Target: RNA polymerase sigma-70 region 4 domain-containing protein

Target sequence: MDGKRKINEIKWLLNKRLYTRSRAETGNPELIIDNIDIERAIKDADLTTEERETLRVHYDIVGGDSVKGGPLASQFETSRIVGLSQQTVSYRLKSAHRKIADVYFREEVGV

Starting nanobody, numbered sequentially along the chain: DVQLVESGGGLVQPGGSLRLSCAASESFISYFGMAWYRQGPGEQRELVAVISKGGETLYADSVKGRFTISRDNAKNMVYLLMSNLRPEDTAVYYCNRRRTPPWGQGTQVTVSS

The two are predicted to dock like this:
């Protein structure tokens, strides 16, 4: 699985995470398990405080890439909330996604 | 594309046991949480059990206490140990990451007296 596909999978899991929380009462075990795995990767990814906050605002407050106007609009809204340039938000998100993917796809030990 | 191969099915009497195996190409299993599904005659494919990458498990109510899902990442394998089998467990069993293609051929489990 190449690096671009790995990043796209992480983005999908992060976007779906908000959807899964809002539908927790329906009890979809596949999505529950996906959330366990992505939450562990986020915890273990050695994100900076700034990366964690930017990631949280983007996915948990703004709603990730599913907002009206698509990914560009969602990054603009994130930048307005955190009070940073769009370029800084984009860089922090790219760094966070890469760190999370490195942990998520490196499960040779402990399982 | 990923290839999924299920095996270990067969004909058993009620109360019997079977162990299903799931293999996948390209170390697919070690990357993801995995699940077993089953499809009985004329029925929709339903979830049986899931296991996270870290080994956390969830089961459908109908199989709790009778089935055990497990994984061996070194062998790129997932298993389903089925105990105390009932006629209603009769189905084709499939492994997958999610309830979407691709699907393997499945393995037939038939429980009859």
């Amino acid at each position: 699985m190449d690096g671009k596909r790995k990043i796209n999978e992480i983005k999908w899991l992060l976007n779906k995470r908000l959807y899964t929380r809002s539908r927790a009462e329906t009890g979809n075990p596949e999505l529950i398990i996906d959330n366990i795995d992505i939450e562990r990767a986020i915890k273990d990814a050695d994100l900076t405080t700034e990366e964690r906050e930017t990631l949280r605002v983007h996915y948990d407050i703004v709603g990730g890439d599913s907002v009206k106007g698509g990914p560009l609009a969602s990054q603009f809204e994130t930048s307005r909330i955190v009070g940073l340039s769009q370029q800084t938000v984009s860089y922090r998100l790219k760094s966070a996604h890469r760190k999370i993917a490195d942990v998520y796809f490196r499960e040779e030990v402990g399982v | 594309d990923v290839q999924l191969v299920e095996s270990g099915g067969g004909l058993v009497q009620p109360g019997g046991s079977l162990r299903l195996s799931c293999a996948a190409s390209e170390s697919f299993i070690s990357y993801f949480g995995m699940a077993w599904y089953r499809q009985g005659p004329g029925e929709q494919r339903e979830l049986v059990a899931v296991i996270s990458k870290g080994g956390e498990t969830l089961y459908a109510d109908s199989v709790k206490g009778r089935f055990t899902i497990s994984r061996d990442n070194a062998k790129n394998m997932v298993y389903l140990l089925m105990s105390n089998l009932r006629p209603e467990d009769t189905a084709v069993y499939y492994c997958n990451r999610r309830r979407t293609p691709p699907w393997g051929q499945g393995t037939q489990v038939t429980v009859s007296s």

All structures and effects on binding came from computational prediction, not from measurement.

## Candidate 1: L58->F

The predicted effect of L58->F was neutral for binding. In CDR2, leucine had rested against target P29, I32 and I33. Phenylalanine kept only P29, while binder V50 picked up target E30. The aromatic ring offered no evident advantage on this hydrophobic patch, and the starting design remained the reference.

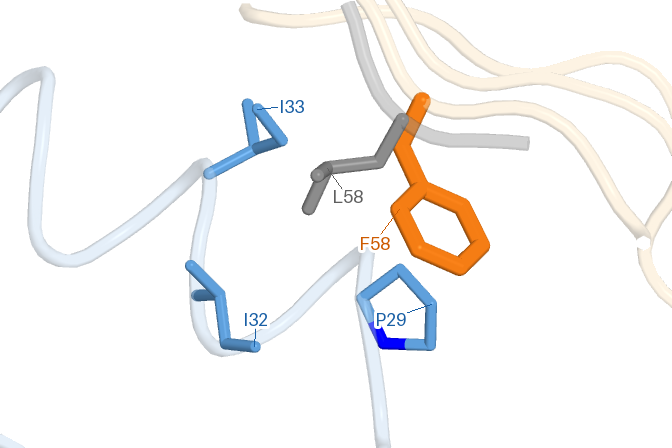
L58->F with target P29, I32 and I33, showing the old side chain in gray, the new one in orange and target residues in blue. Only one of the repeated predictions is pictured each time, with dashes for its possible hydrogen bonds; the text counts only contacts that most of the models share.

## Candidate 2: Y31->D

Introduced into the binder, Y31->D severely compromised the predicted affinity. The CDR1 tyrosine had lain against target F105, and with aspartate the complex could not be modelled reliably. A small, charged side chain was presumably a poor substitute for a ring beside that nonpolar residue.

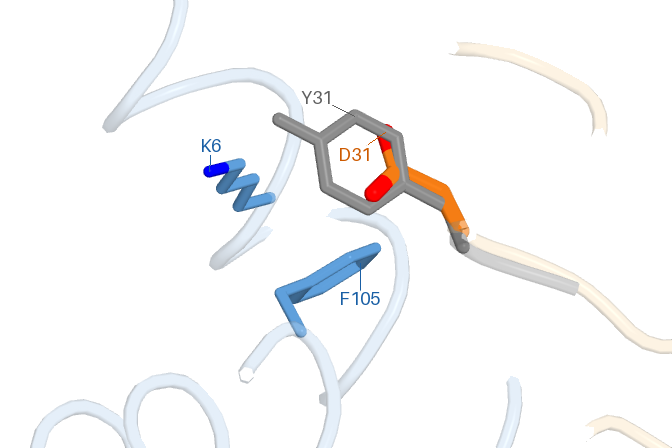
Y31->D with target K6 and F105.

## Candidate 3: G54->P

The G54->P variant was predicted to bind less strongly. The CDR2 glycine had only grazed target D37, R40 and V111. Proline pressed against R40, and binder V50 reached target E30, but binder E56 lost its salt bridge to R40 and moved away from target D37. Proline's rigid backbone may have distorted the loop.

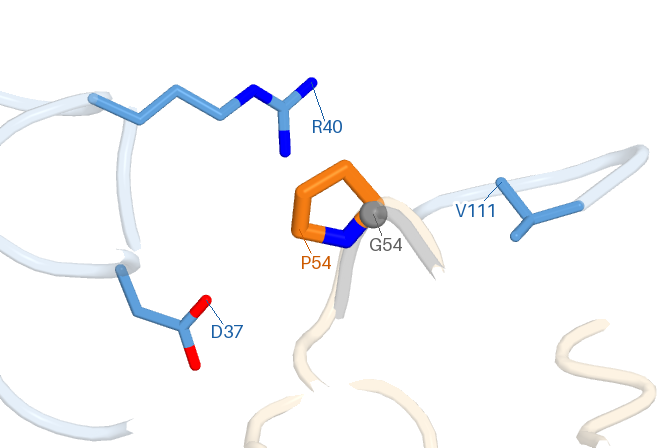
G54->P with target D37, R40 and V111.

## Candidate 4: L58->M

Relative to the reference, L58->M made the modelled interaction stronger. Methionine retained leucine's contacts with target P29 and I32, though not I33, so added contacts did not explain the gain. Its flexible, unbranched chain may have fitted the patch more comfortably. This candidate became the reference.

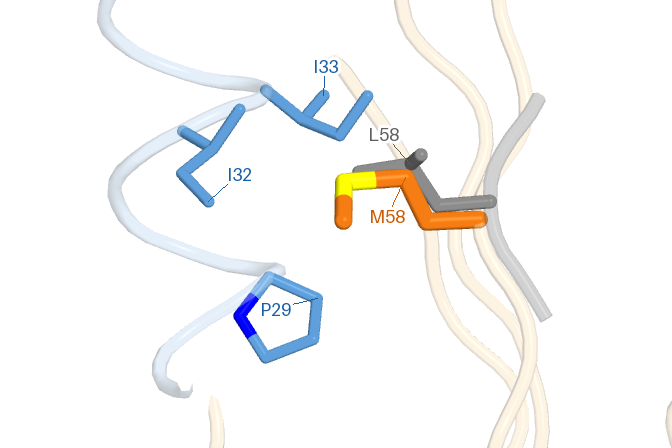
L58->M with target P29, I32 and I33.

## Candidate 5: R98->K

The computed effect of R98->K was highly unfavorable. The CDR3 arginine had formed a salt bridge with target E9 and leaned on target W12. Lysine held no consistent contact, although binder V50 gained target E30. Positive charge alone was apparently insufficient without arginine's reach and flat guanidinium group.

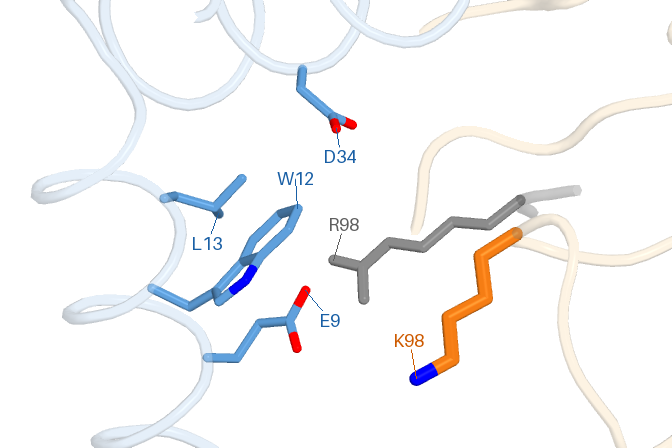
R98->K with target E9, W12, L13 and D34.

## Candidate 6: I51->D

Placed in CDR2, I51->D left the expected affinity badly compromised. Isoleucine had made only marginal contact with target I33, yet the variant had no dependable binding arrangement. This position usually faces the nanobody's core, so a charge there may have unsettled the structure supporting the loop.

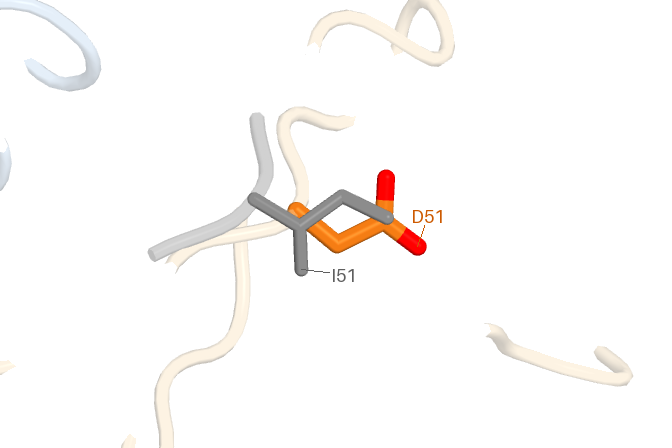
I51->D, with no target residue near enough to be drawn.

## Candidate 7: K53->D

The K53->D variant probably bound far less strongly, according to the prediction. The CDR2 lysine had contacted target D37 and Y104, hydrogen bonding to D37 through its own backbone and to the backbone of Y104. No credible complex emerged with aspartate, which was too short to reproduce lysine's reach and was probably repelled by D37.

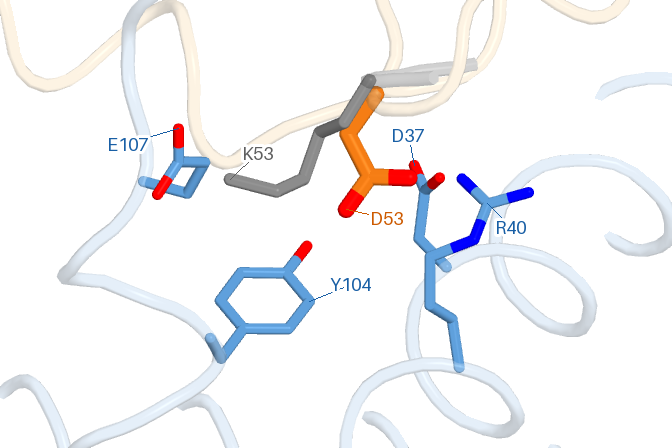
K53->D laid onto the earlier design's pose, with target D37, R40, Y104 and E107.

## Candidate 8: G54->F

Compared with the reference, G54->F weakened the predicted interaction. Phenylalanine settled against target D37 and R40, which glycine had only brushed, and binder S52 gained a hydrogen bond to D37. However, binder K53 lost its packing against D37, and binder F32 lost target Y104. The added bulk seemed to displace useful neighboring contacts.

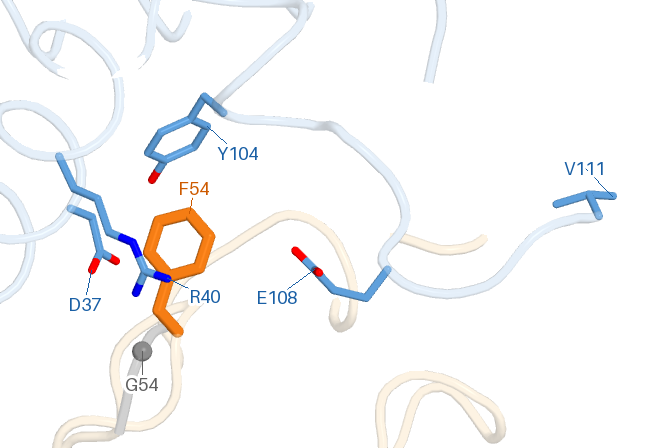
G54->F with target D37, R40, Y104, E108 and V111.

## Candidate 9: G54->P

G54->P, now alongside M58, was computed to be strongly unfavorable for binding. Proline again met target R40 in place of glycine's light contact with D37 and R40. No other contact changes accounted for the size of the drop, which may have reflected a need for glycine's backbone freedom.

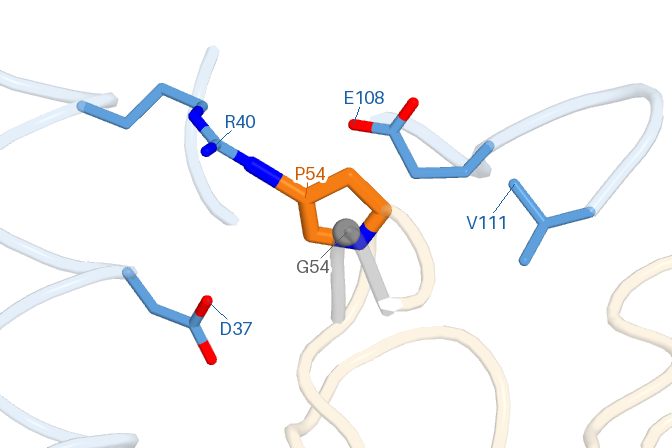
G54->P with target D37, R40, E108 and V111.

## Candidate 10: E56->I

With E56->I in CDR2, the predicted affinity was conserved. Isoleucine kept the contact with target I36 and gave up both the salt bridge to target R40 and the like-charge approach to target D37, changes that may have cancelled out. Binder V50 also gained target E30, and binder R98 paired with target D34. The reference kept E56.

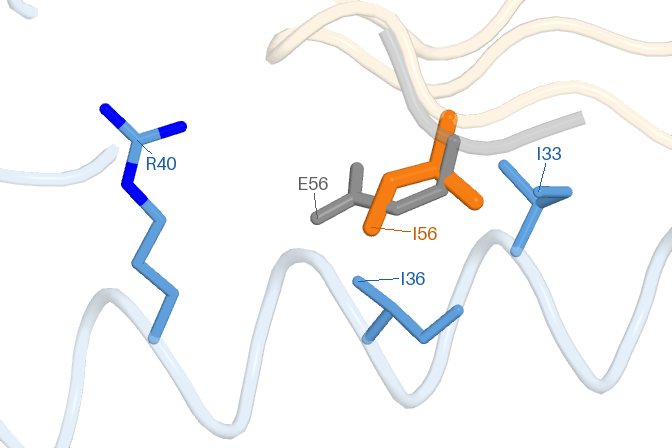
E56->I with target I33, I36 and R40.

## Candidate 11: G54->D

The G54->D variant was expected to bind much less strongly. Glycine had sat lightly beside target D37 and R40, whereas aspartate left the binder's placement uncertain. Repulsion from D37 may have contributed, but the losses with proline and phenylalanine suggested a broader preference for a small, flexible residue.

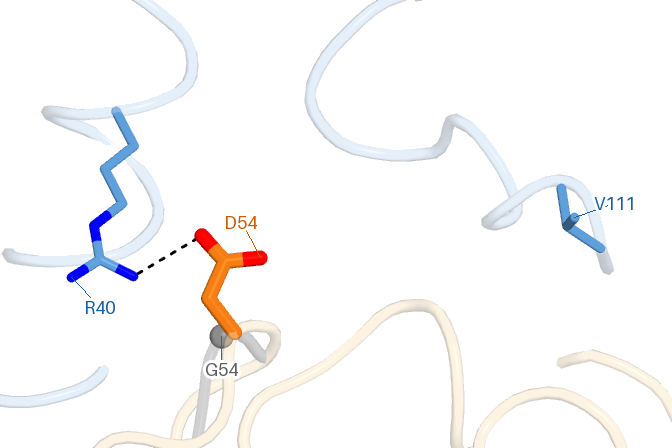
G54->D with target R40 and V111.

## Candidate 12: K53->Y

Against the reference, K53->Y made the computed interaction far weaker. The model gave no trustworthy arrangement to replace lysine's packing and hydrogen bonds with target D37 and Y104. A broad, neutral ring probably could not stand in for a slender, positive side chain at this acidic site.

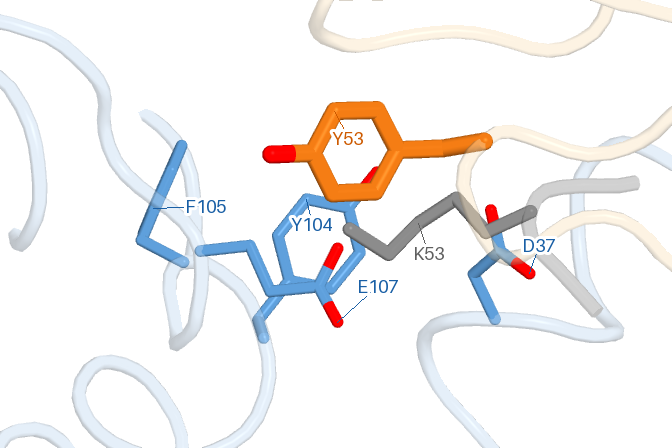
K53->Y with target D37, Y104, F105 and E107.

## Candidate 13: G33->A

The predicted effect of G33->A was favorable for binding. The CDR1 glycine had just reached target D37, and alanine extended that faint contact to target I33 and D34. The methyl group may have filled a little empty space or steadied the backbone. The new reference carried A33 and M58.

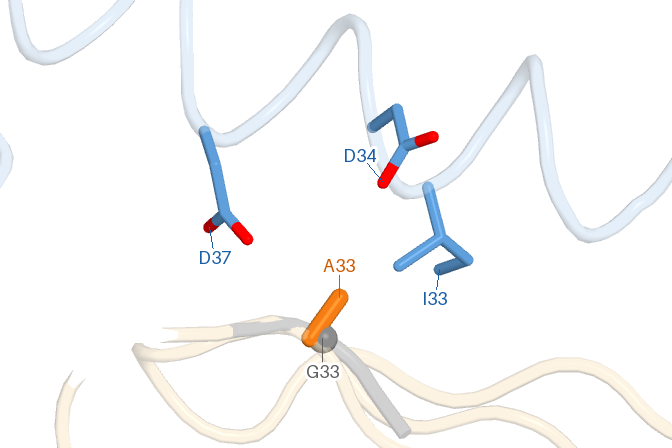
G33->A with target I33, D34 and D37.

## Candidate 14: F32->L

Introducing F32->L sharply reduced the modelled affinity. The CDR1 phenylalanine had spanned target M1, E9 and F105, but leucine reached only F105. New salt bridges from binder K53 to target E108 and binder R98 to target D34 did not compensate, suggesting that the ring's breadth mattered beyond simple hydrophobicity.

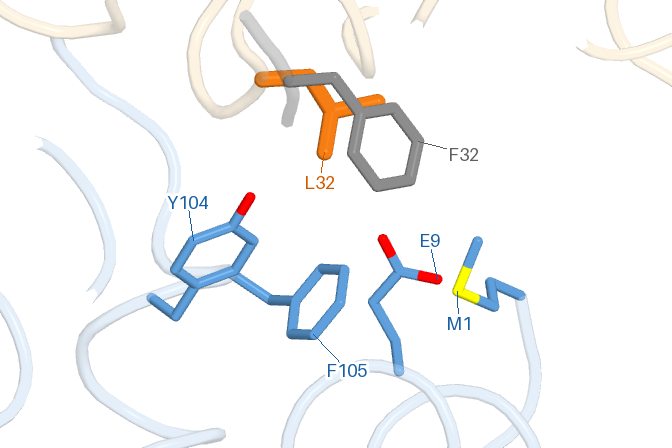
F32->L with target M1, E9, Y104 and F105.

## Candidate 15: M58->F

The M58->F variant was predicted to bind far less strongly. In this reference, methionine covered target P29, I32 and I33. Phenylalanine again touched only P29, and binder V50 lost its own contact with that residue. The ring had matched leucine earlier, but appeared too rigid to follow the surface as methionine did.

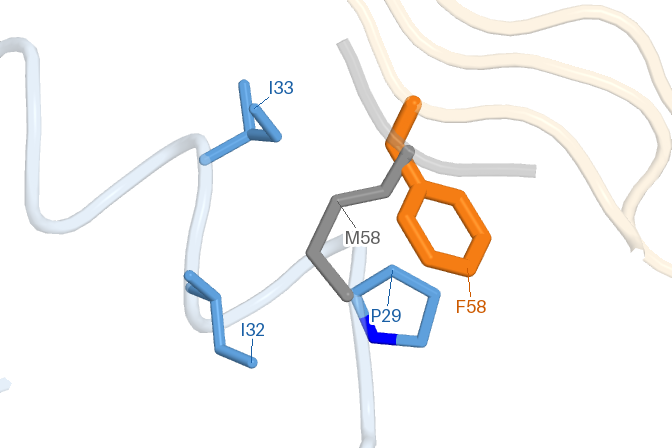
M58->F with target P29, I32 and I33.

## Candidate 16: A33->R

Relative to the reference, A33->R strengthened the predicted interaction. Alanine had merely skimmed target I33, D34 and D37. Arginine lay against target E30 and formed salt bridges with E30 and D34, a likely source of the gain on this acidic helix.

Nearby contacts also shifted. Binder S30 hydrogen bonded to target E107 and, backbone to backbone, to E108, while binder Y31, F32 and K53 lost their packing against target F105, E9 and Y104, respectively. The reference now carried R33 and M58.

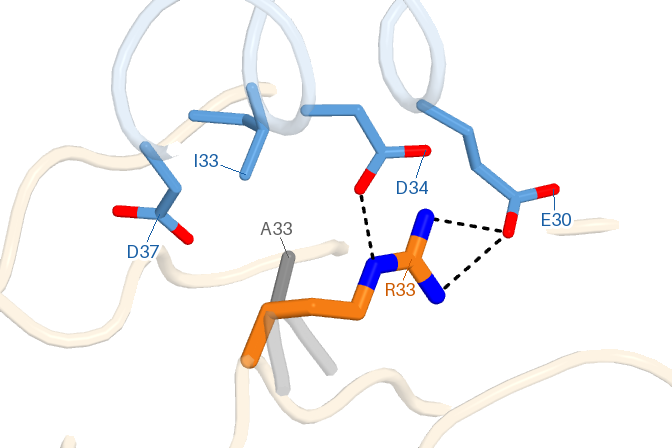
A33->R with target E30, I33, D34 and D37.

## Candidate 17: V50->L

The computed effect of V50->L was unfavorable. In CDR2, leucine added target E30 to valine's contacts with P29 and I33. Binder Y31, R33 and K53 gained target F105, I33 and Y104, respectively, but Y31 left target R106 and E107, and binder S30 lost its backbone bond to target E108. The larger side chain may have nudged CDR1 off the target's C-terminal loop.

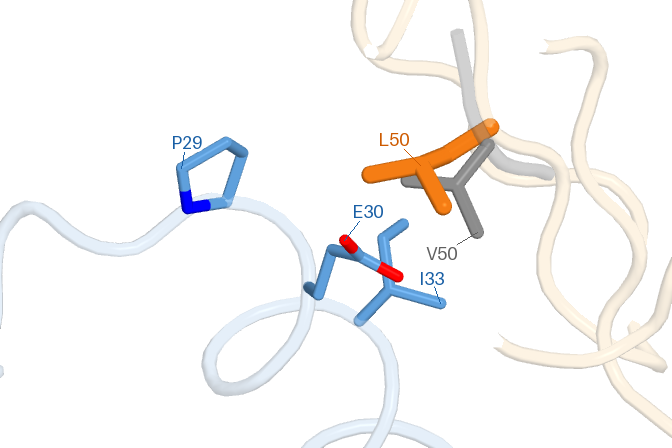
V50->L with target P29, E30 and I33.

## Candidate 18: K53->R

Introduced into the binder, K53->R greatly compromised the expected affinity. Arginine kept the hydrogen bonds to target D37 and Y104, packed against Y104 and added a salt bridge to target E108, but lost lysine's bond to the backbone of target R106. Binder Y31 regained target F105, while hydrogen bonds from binder S30 to target E107 and binder R98 to Y104 disappeared. The site seemed to need lysine's shape as well as its charge.

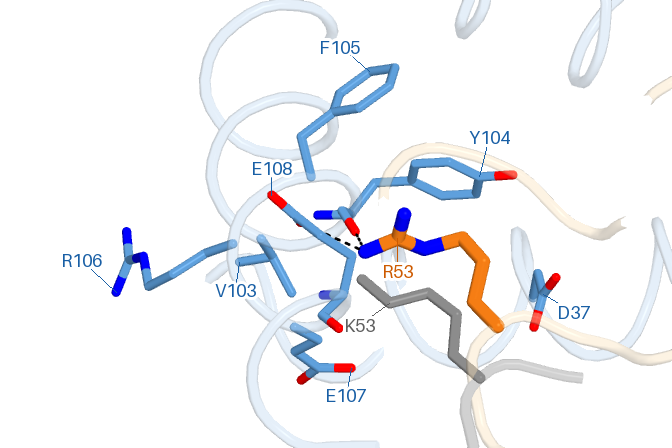
K53->R with target D37, Y104, R106, E107 and E108.

## Candidate 19: I51->K

The I51->K variant was computed to bind much less strongly. Like isoleucine, lysine scarcely reached target I33. Binder D1, Y31 and F32 gained target R5, F105 and E9, respectively, but binder S30 lost its hydrogen bonds to target E107 and E108, and Y31 left target R106. With either charge poorly tolerated, I51 probably served as hydrophobic support for CDR2.

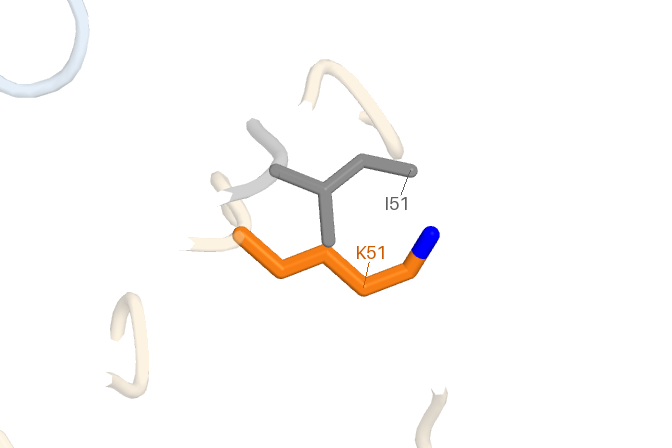
I51->K, with no target residue within drawing range.

## Final design

The best design was candidate 16, carrying G33->R/L58->M. Its interface was modelled with confidence, and it was predicted to bind far more strongly than the starting nanobody.

Final sequence: DVQLVESGGGLVQPGGSLRLSCAASESFISYFRMAWYRQGPGEQRELVAVISKGGETMYADSVKGRFTISRDNAKNMVYLLMSNLRPEDTAVYYCNRRRTPPWGQGTQVTVSS

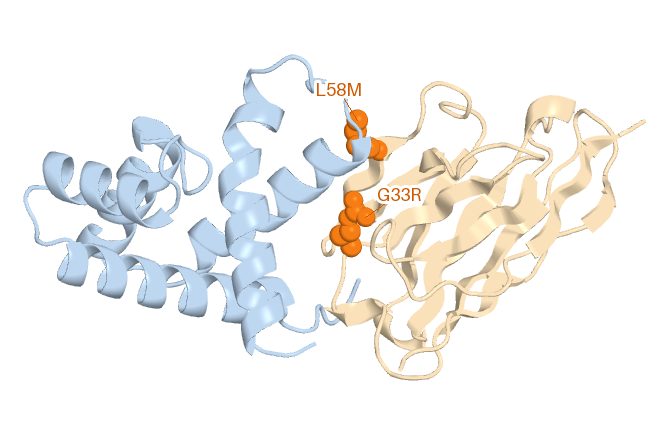
The final complex, with the target in pale blue, the binder in pale orange and side chains that differ from the start as orange spheres.

## What the predictions favored

The predictions favored positive side chains facing the target's acidic residues: binder R33 against E30 and D34, binder R98 against E9 and D34, and binder K53 beside D37 and the C-terminal loop. Shape mattered too, since exchanging lysine and arginine at either 53 or 98 was very costly. Binder R97 and R99 also paired with target E9 and E30, but were never varied.

The hydrophobic patch at target P29, I32 and I33 was best served by flexible methionine at binder position 58 and compact valine at 50. Aromatic residues were preferred at binder positions 31 and 32, along target F105 to E107, and designs that lost the neighboring hydrogen bonds from binder S30 fared worse. Binder position 56 accepted either glutamate or isoleucine.

The changes to avoid were a charge at binder position 51, aspartate at 31, and any of the tested replacements for binder G54 or K53. Extra bulk or a new salt bridge brought no predicted benefit at 50, 53 or 54, where it came with the loss of existing contacts.